# Mutating a minibinder against pyrrolidone-carboxylate peptidase

The starting design was a 76-residue minibinder with two helices and a C-terminal strand, set against pyrrolidone-carboxylate peptidase from Candidatus Shapirobacteria. All structures and binding changes here came from computational modelling, with nothing measured.

Target: MILLYAFSNQWATNISRRVYTELQKILPPCQGGIKGGLIRFNKYDLIIGLGDYYGNISKIKIETQARNAYDNRSIYEFAPINLELSLPSLDLVDPQKFIISENMGTYNCNYIAFEIQRWINDHSPASKQLFFHLP

Starting binder: MSKKEKKIRKKLKRIIKVLELKLDVIQELRGGGGAMTPEQAIEFDRRVAALKAELRADDDDDDDDDDDGIGYLEIN

The binder's first helix lay across a hydrophobic surface including target Leu23, Leu46, Leu92 and Phe98, flanked by salt bridges. Its second helix rested against target Arg18, Val19, Glu22 and Ile26. Its strand, Gly71 to Ile75, paired with the target backbone from Ile2 to Ser8. Each variant was made from the incumbent, the best design so far.

## 1. p.Lys13Trp, p.Leu19Ala and p.Lys52Asp

In this variant, the binder's predicted hold on the target was stronger. In the first helix, Trp13 inherited the lysine's contact with target Leu92, while Ala19 gave up the leucine's packing against target Phe98, Phe132 and Leu134; binder Ile16 now reached Phe132. In the second helix, Asp52 traded a hydrogen bond to the target Lys25 backbone for contact with Ile26. Credit could not be apportioned, and all three mutations were carried forward.

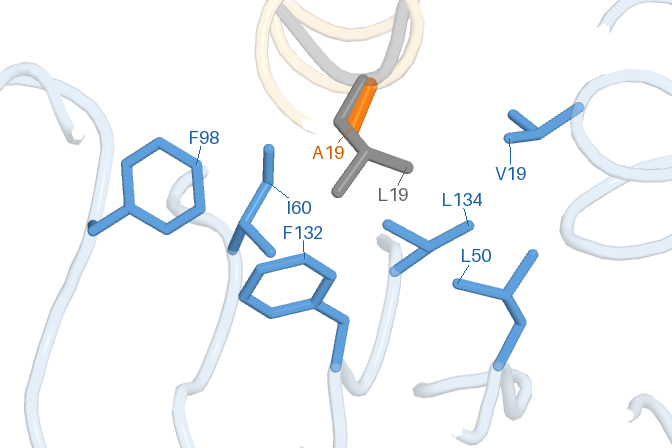
p.Leu19Ala near target Phe98, Phe132 and Leu134, with the old side chain gray, the new one orange and target residues blue. Here and below, any dashes link polar atoms that lie close in one sampled model; the text goes by what most predictions agree on, which may be fewer bonds.

## 2. p.Lys11Arg, p.Asp52Glu and p.Tyr72Asp

Relative to the incumbent, these mutations greatly weakened the predicted association. Binder Tyr72 had nestled among target Leu4, Tyr20, Gln24 and Pro29, hydrogen-bonding to the backbone of Leu23 and Leu27. Aspartate merely grazed target Arg17. Since Arg11 and Glu52 kept their predecessors' contacts, the missing ring was the likeliest cause.

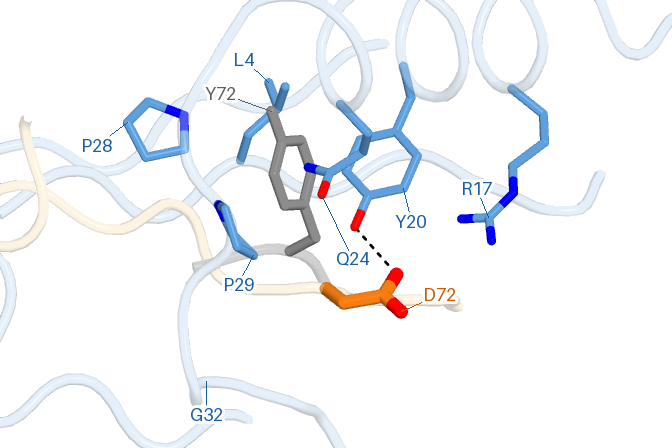
p.Tyr72Asp with target Leu4, Arg17, Tyr20, Gln24 and Pro29.

## 3. p.Leu73Asn

This variant was predicted to bind more weakly than the incumbent. Binder Leu73 had packed against target Tyr5 and made main-chain hydrogen bonds with Leu4 and Ala6. Asparagine lost all this and only brushed target Leu3, suggesting that the hydrophobic side chain helped hold the strand in register.

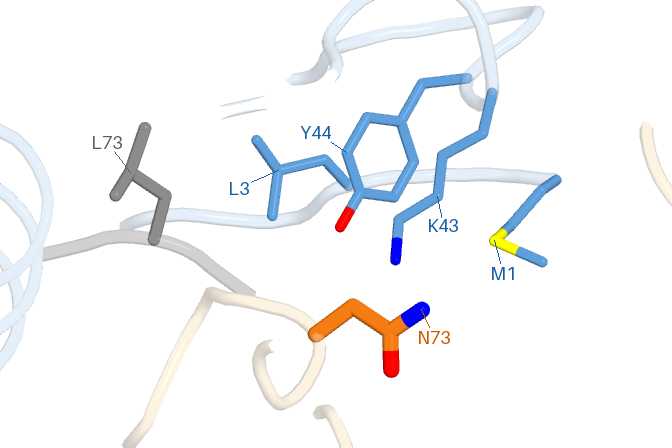
p.Leu73Asn near target Met1 and Leu3, with the old binder overlaid on the new pose.

## 4. p.Lys4Gln, p.Asp52Ser and p.Gly71Arg

The binder carrying these mutations showed essentially no change in predicted affinity. Gln4 lost the salt bridge to target Asp45, and Ser52 largely let go of target Ile26. Arg71 preserved the strand pairing and added contact with target Met1 and Cys30. The effects were either small or offsetting, and the incumbent stayed.

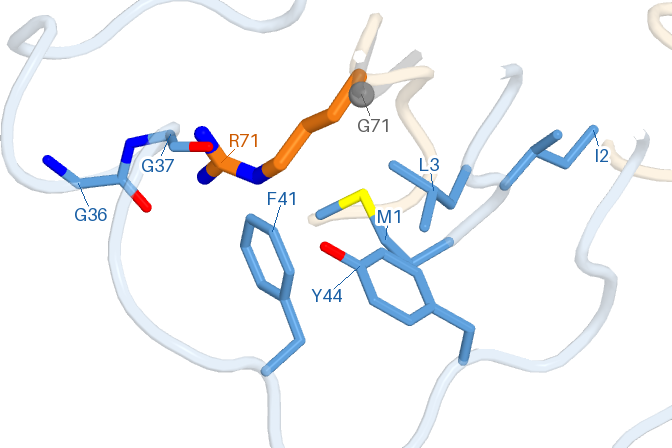
p.Gly71Arg beside target Met1, Ile2 and Leu3.

## 5. p.Ala19Gly

This mutation was expected to leave the binder about as able to bind. Alanine had only skimmed target Ile60 and Leu134, and glycine still skimmed Ile60, so the methyl group probably contributed little. Alanine was retained.

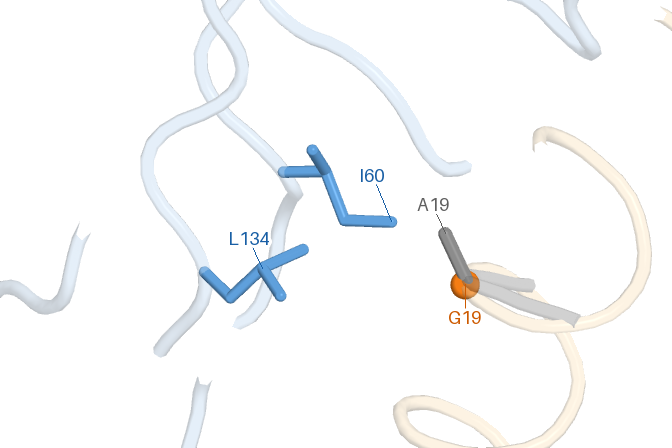
p.Ala19Gly opposite target Ile60 and Leu134.

## 6. p.Phe44Ile, p.Val48Phe and p.Arg56Lys

Here the modelled hold on the target was weaker. In the second helix, Phe44 had covered target Arg18, Val19 and Glu22, whereas isoleucine found no lasting contact. Phe48 kept target Glu22 but lost Ile26, and position 56 was disengaged either way. Moving the ring one turn along apparently failed to replace the original packing.

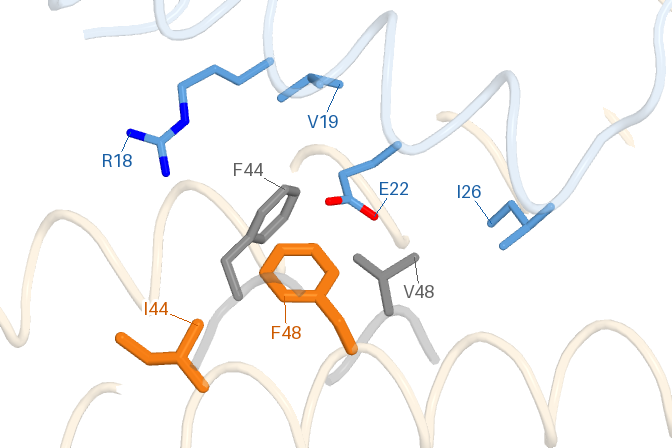
p.Val48Phe and p.Phe44Ile facing target Arg18, Val19, Glu22 and Ile26.

## 7. p.Ile75Lys

Against the incumbent, this mutation weakened the computed association. Binder Ile75 had packed among target Tyr5, Phe7 and Ile112, with backbone hydrogen bonds to Ala6 and Ser8. Lysine lost both packing and pairing, lying loosely near target Ser8, Asp52 and Tyr54. The hydrophobic site presumably rejected the charge.

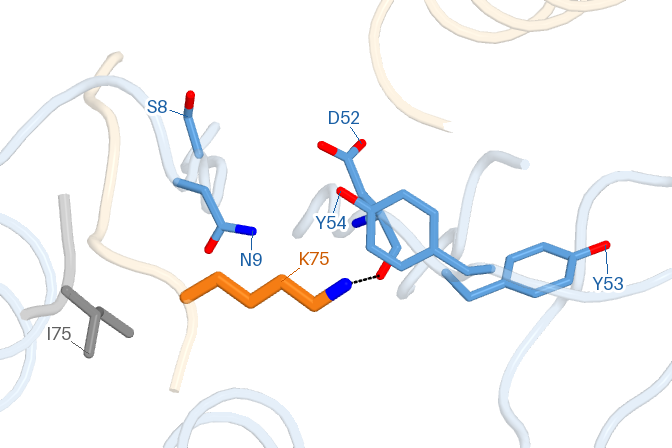
p.Ile75Lys near target Ser8, Asp52 and Tyr54, with the old binder overlaid on the new pose.

## 8. p.Tyr72Asn

The variant bound far more weakly than the incumbent, by prediction. Asparagine made only glancing contact with target Leu3, Leu4, Val19 and Tyr20, losing the tyrosine's packing and hydrogen bonds. This lone, uncharged substitution implied that losing tyrosine was enough to do the damage, without the charge introduced in variant 2.

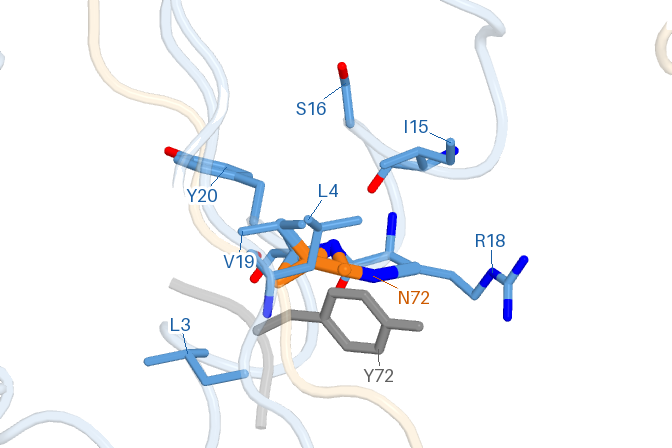
p.Tyr72Asn with target Leu3, Leu4, Val19 and Tyr20.

## 9. p.Glu20Leu, p.Met36Trp and p.Tyr72His

With these mutations, the binder showed a large loss of predicted affinity. Glu20 had engaged target Asp94, Lys97 and Phe98, and the loop residue Met36 had rested on target Arg18. The variant could not be placed reliably, so its new contacts were unknown. Replacing Tyr72 was a plausible cause, though not an isolated one.

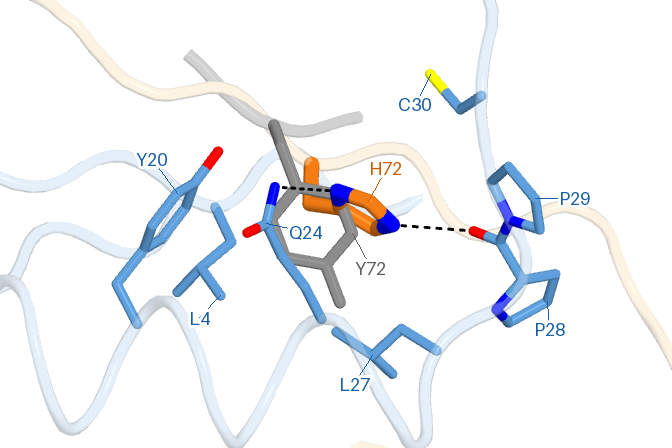
p.Tyr72His with target Leu4, Tyr20, Gln24 and Pro29.

## 10. p.Leu23Met

This mutation was predicted to leave the binder less able to bind. In the first helix, Leu23 had packed against target Lys59, Ile60, Lys97 and Pro135. Methionine kept Ile60 and Pro135 and reached Ser58, but lost both lysines. Branched leucine may have fitted their aliphatic stems better.

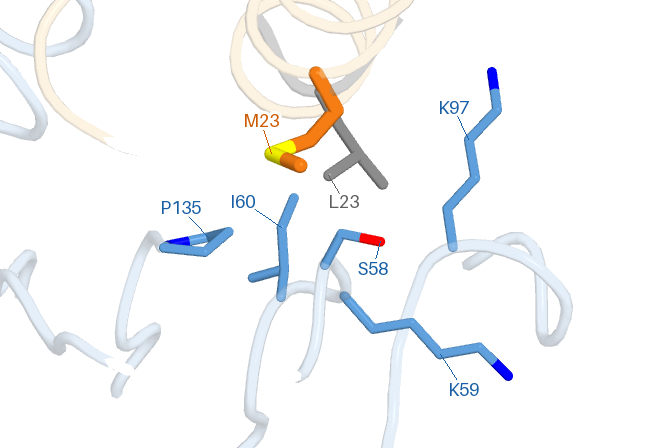
p.Leu23Met among target Ser58, Lys59, Ile60, Lys97 and Pro135.

## 11. p.Ala35Ser, p.Tyr72Asp and p.Ile75Val

This variant's computed hold was much weaker. Asp72 hydrogen-bonded to target Tyr20 but replaced none of the ring's packing. Val75 kept target Phe7 and Ile112 while losing Tyr5 and the backbone pairing, and Ser35 loosened a loop contact with target Thr13. Losing Tyr72 could have sufficed, so valine's own effect remained uncertain.

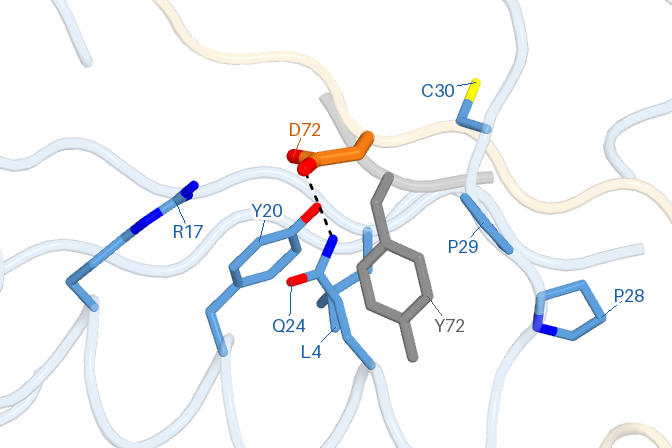
p.Tyr72Asp with target Leu4, Tyr20, Gln24 and Pro29.

## 12. p.Lys22Met

Relative to the incumbent, this mutation strengthened the predicted association. In the first helix, Lys22 had packed against target Ile15 and Val19 and hydrogen-bonded to the Pro135 backbone. Methionine gave up that bond, kept the packing and added target Ile60 and Leu134. A similarly long but uncharged chain probably suited these hydrophobic surroundings better. Nearby, binder Gln27 gained a hydrogen bond to target Ser58. The mutation was carried forward.

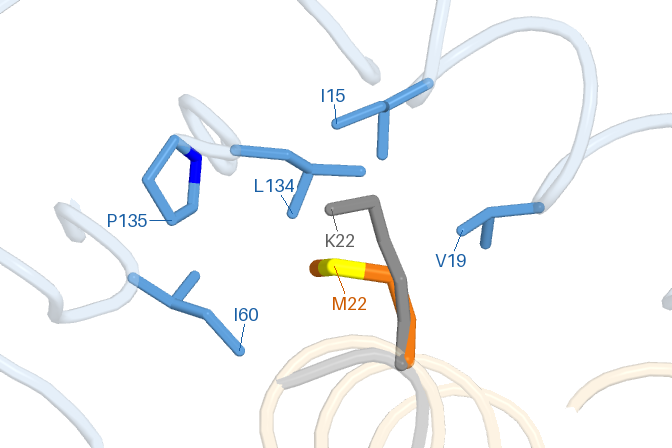
p.Lys22Met among target Ile15, Val19, Ile60, Leu134 and Pro135.

## 13. p.Ala41Ile

Variant and incumbent were predicted to bind about equally. In the second helix, alanine had touched target Arg18, and isoleucine touched Thr13 instead. The extra bulk seemed only to exchange one contact for another, and it was not kept.

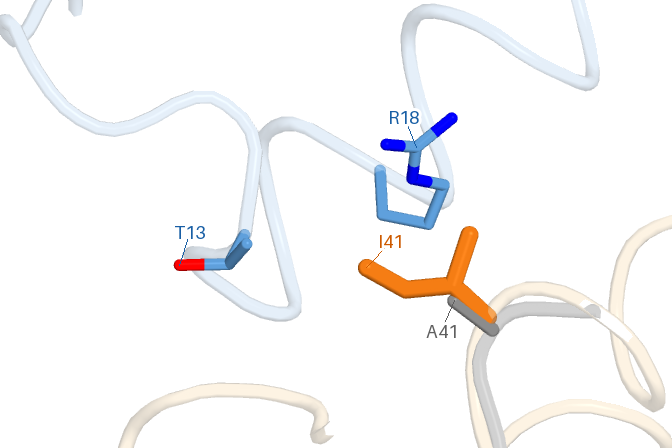
p.Ala41Ile beside target Thr13 and Arg18.

## 14. p.Ala19Tyr, p.Asp68Glu and p.Tyr72His

The binder carrying these mutations suffered a large loss of modelled affinity. His72 kept much of the tyrosine's packing but lost target Leu4 and the hydrogen bond to the Leu23 backbone, suggesting that the smaller ring lacked reach. Tyr19 gained target Val19, Leu23, Leu50 and Phe132, but may have crowded binder Met22, which lost target Ile60. Position 68, in a loop, stayed peripheral.

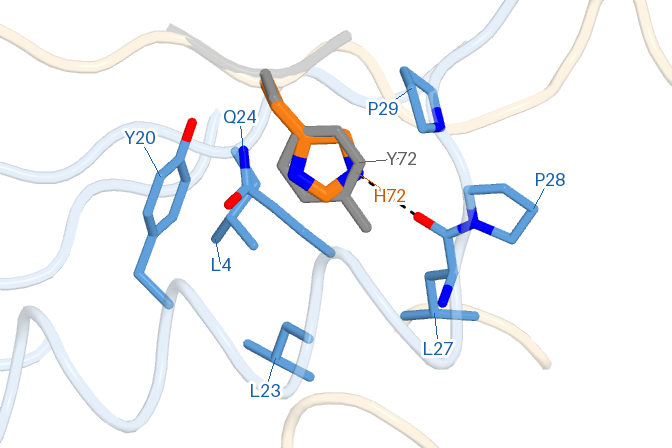
p.Tyr72His with target Leu4, Tyr20, Leu23, Gln24 and Leu27.

## 15. p.Lys11Asn

This mutation was expected to leave binding much as it was. In the first helix, Lys11 had leaned on target Ile2, which the shorter asparagine scarcely reached. Binder Ile15 picked up that contact, perhaps compensating. The incumbent stood.

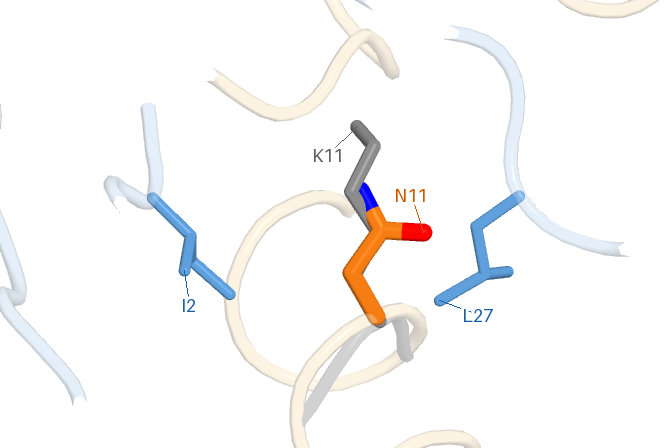
p.Lys11Asn near target Ile2 and Leu27.

## 16. p.Ala35Asn

The predicted hold on the target was essentially unchanged. In the loop between the helices, alanine had grazed target Ile15, and asparagine sat just as lightly against target Thr13, Asn14 and Ile15. Neither seemed to contribute much, and alanine remained.

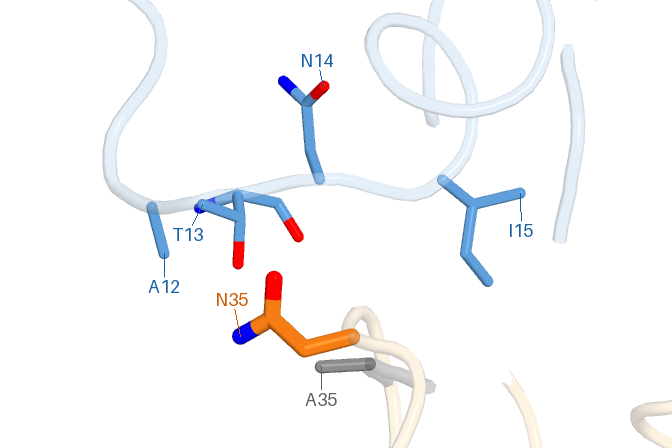
p.Ala35Asn near target Thr13, Asn14 and Ile15.

## 17. p.Ala19Val

This mutation did not appreciably alter the computed association. Valine packed against target Ile60 and Phe98, improving on alanine's marginal contact, but binder Ile16 lost target Phe132 and binder Met22 lost Ile60. Packing appeared to be redistributed among neighbours, and valine was not adopted.

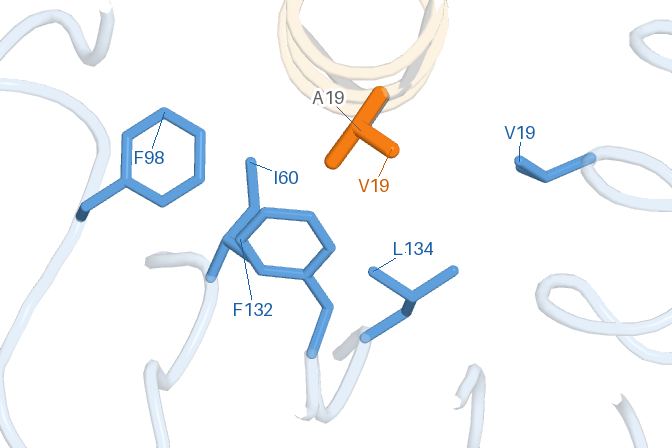
p.Ala19Val facing target Ile60, Phe98 and Phe132.

## 18. p.Gly34Pro, p.Ala35Asn and p.Gly69Lys

Variant and incumbent bound about the same in the model. Among these loop positions, Pro34 stayed marginal, Asn35 hydrogen-bonded to the target Asn14 backbone, and Lys69 settled against target Pro29 and Cys30. Binder Ile70 lost its backbone bond to target Pro28, possibly cancelling the gains. None was retained.

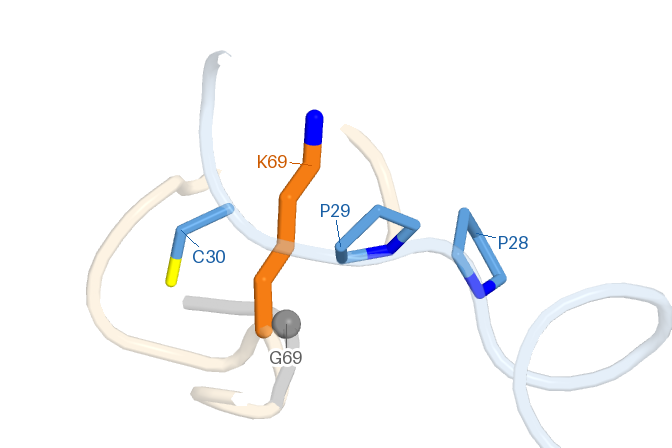
p.Gly69Lys beside target Pro28, Pro29 and Cys30.

## 19. p.Trp13Lys, p.Ile70Val and p.Tyr72Asn

With these mutations, the binder showed a loss of predicted affinity. Lys13 had little of the tryptophan's contact with target Leu92, while Val70 preserved the isoleucine's interactions. Asn72 held target Tyr20 and Gln24 but lost Leu4, Pro29 and the hydrogen bonds to the target backbone. That remaining packing might explain the milder penalty than in variant 8, though the contacts did not settle it.

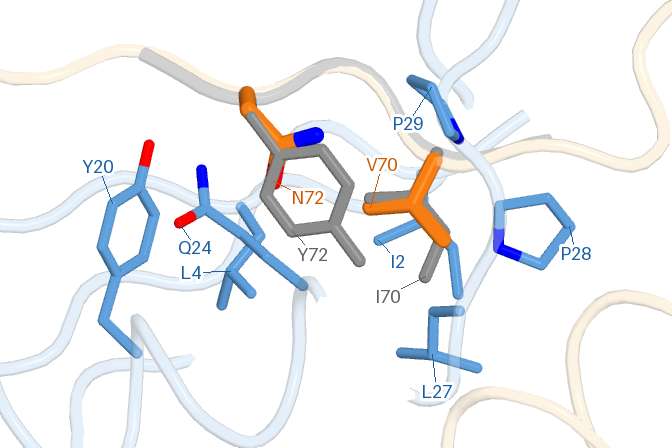
p.Tyr72Asn and p.Ile70Val with target Ile2, Leu4, Tyr20, Gln24 and Leu27.

## The final design

Variant 12 was the best overall, carrying p.Lys13Trp, p.Leu19Ala, p.Lys22Met and p.Lys52Asp. It was predicted to bind far better than the starting design, with a confidently modelled interface.

Final binder: MSKKEKKIRKKLWRIIKVAELMLDVIQELRGGGGAMTPEQAIEFDRRVAALDAELRADDDDDDDDDDDGIGYLEIN

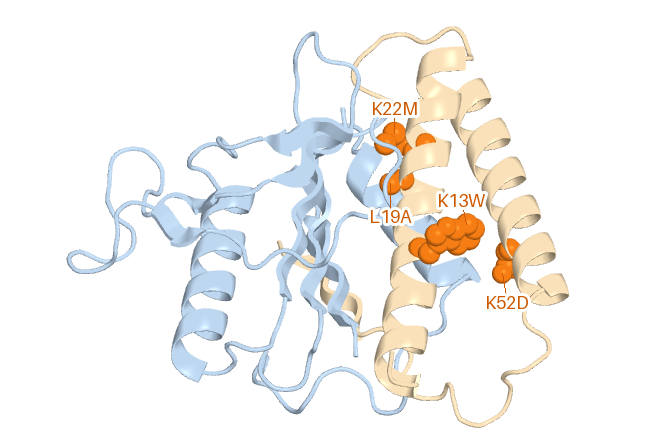
The final complex, with the target pale blue, the binder pale orange and side chains differing from the start as orange spheres.

## What this target wants

Above all, the predictions favored an intact binder strand paired along the target's N-terminal segment. Position 72 wanted tyrosine, whose ring packed among target Leu4, Tyr20, Gln24 and Pro29 and whose hydroxyl presumably reached the backbone beyond. Every variant with aspartate, asparagine or histidine there fared worse. Binder Leu73 and Ile75 supplied hydrophobic packing around target Tyr5, and replacing them with asparagine and lysine, respectively, undid their backbone pairing.

On the binder's first helix, the predictions favored methionine over lysine at 22, facing target Val19, Ile60 and Leu134, and leucine over methionine at 23. Position 19 accepted glycine, alanine or valine. Trp13 and Asp52 arrived with Ala19, so their individual value remained unproven. On the second helix, Phe44 and Val48 were best kept, although they were only tested together.

Binder positions 11, 35 and 41 tolerated change without predicted benefit. The models favored replacing charge with nonpolar surface where the surroundings were hydrophobic, and disfavored shrinking Tyr72 or putting polar groups on the strand's hydrophobic anchors.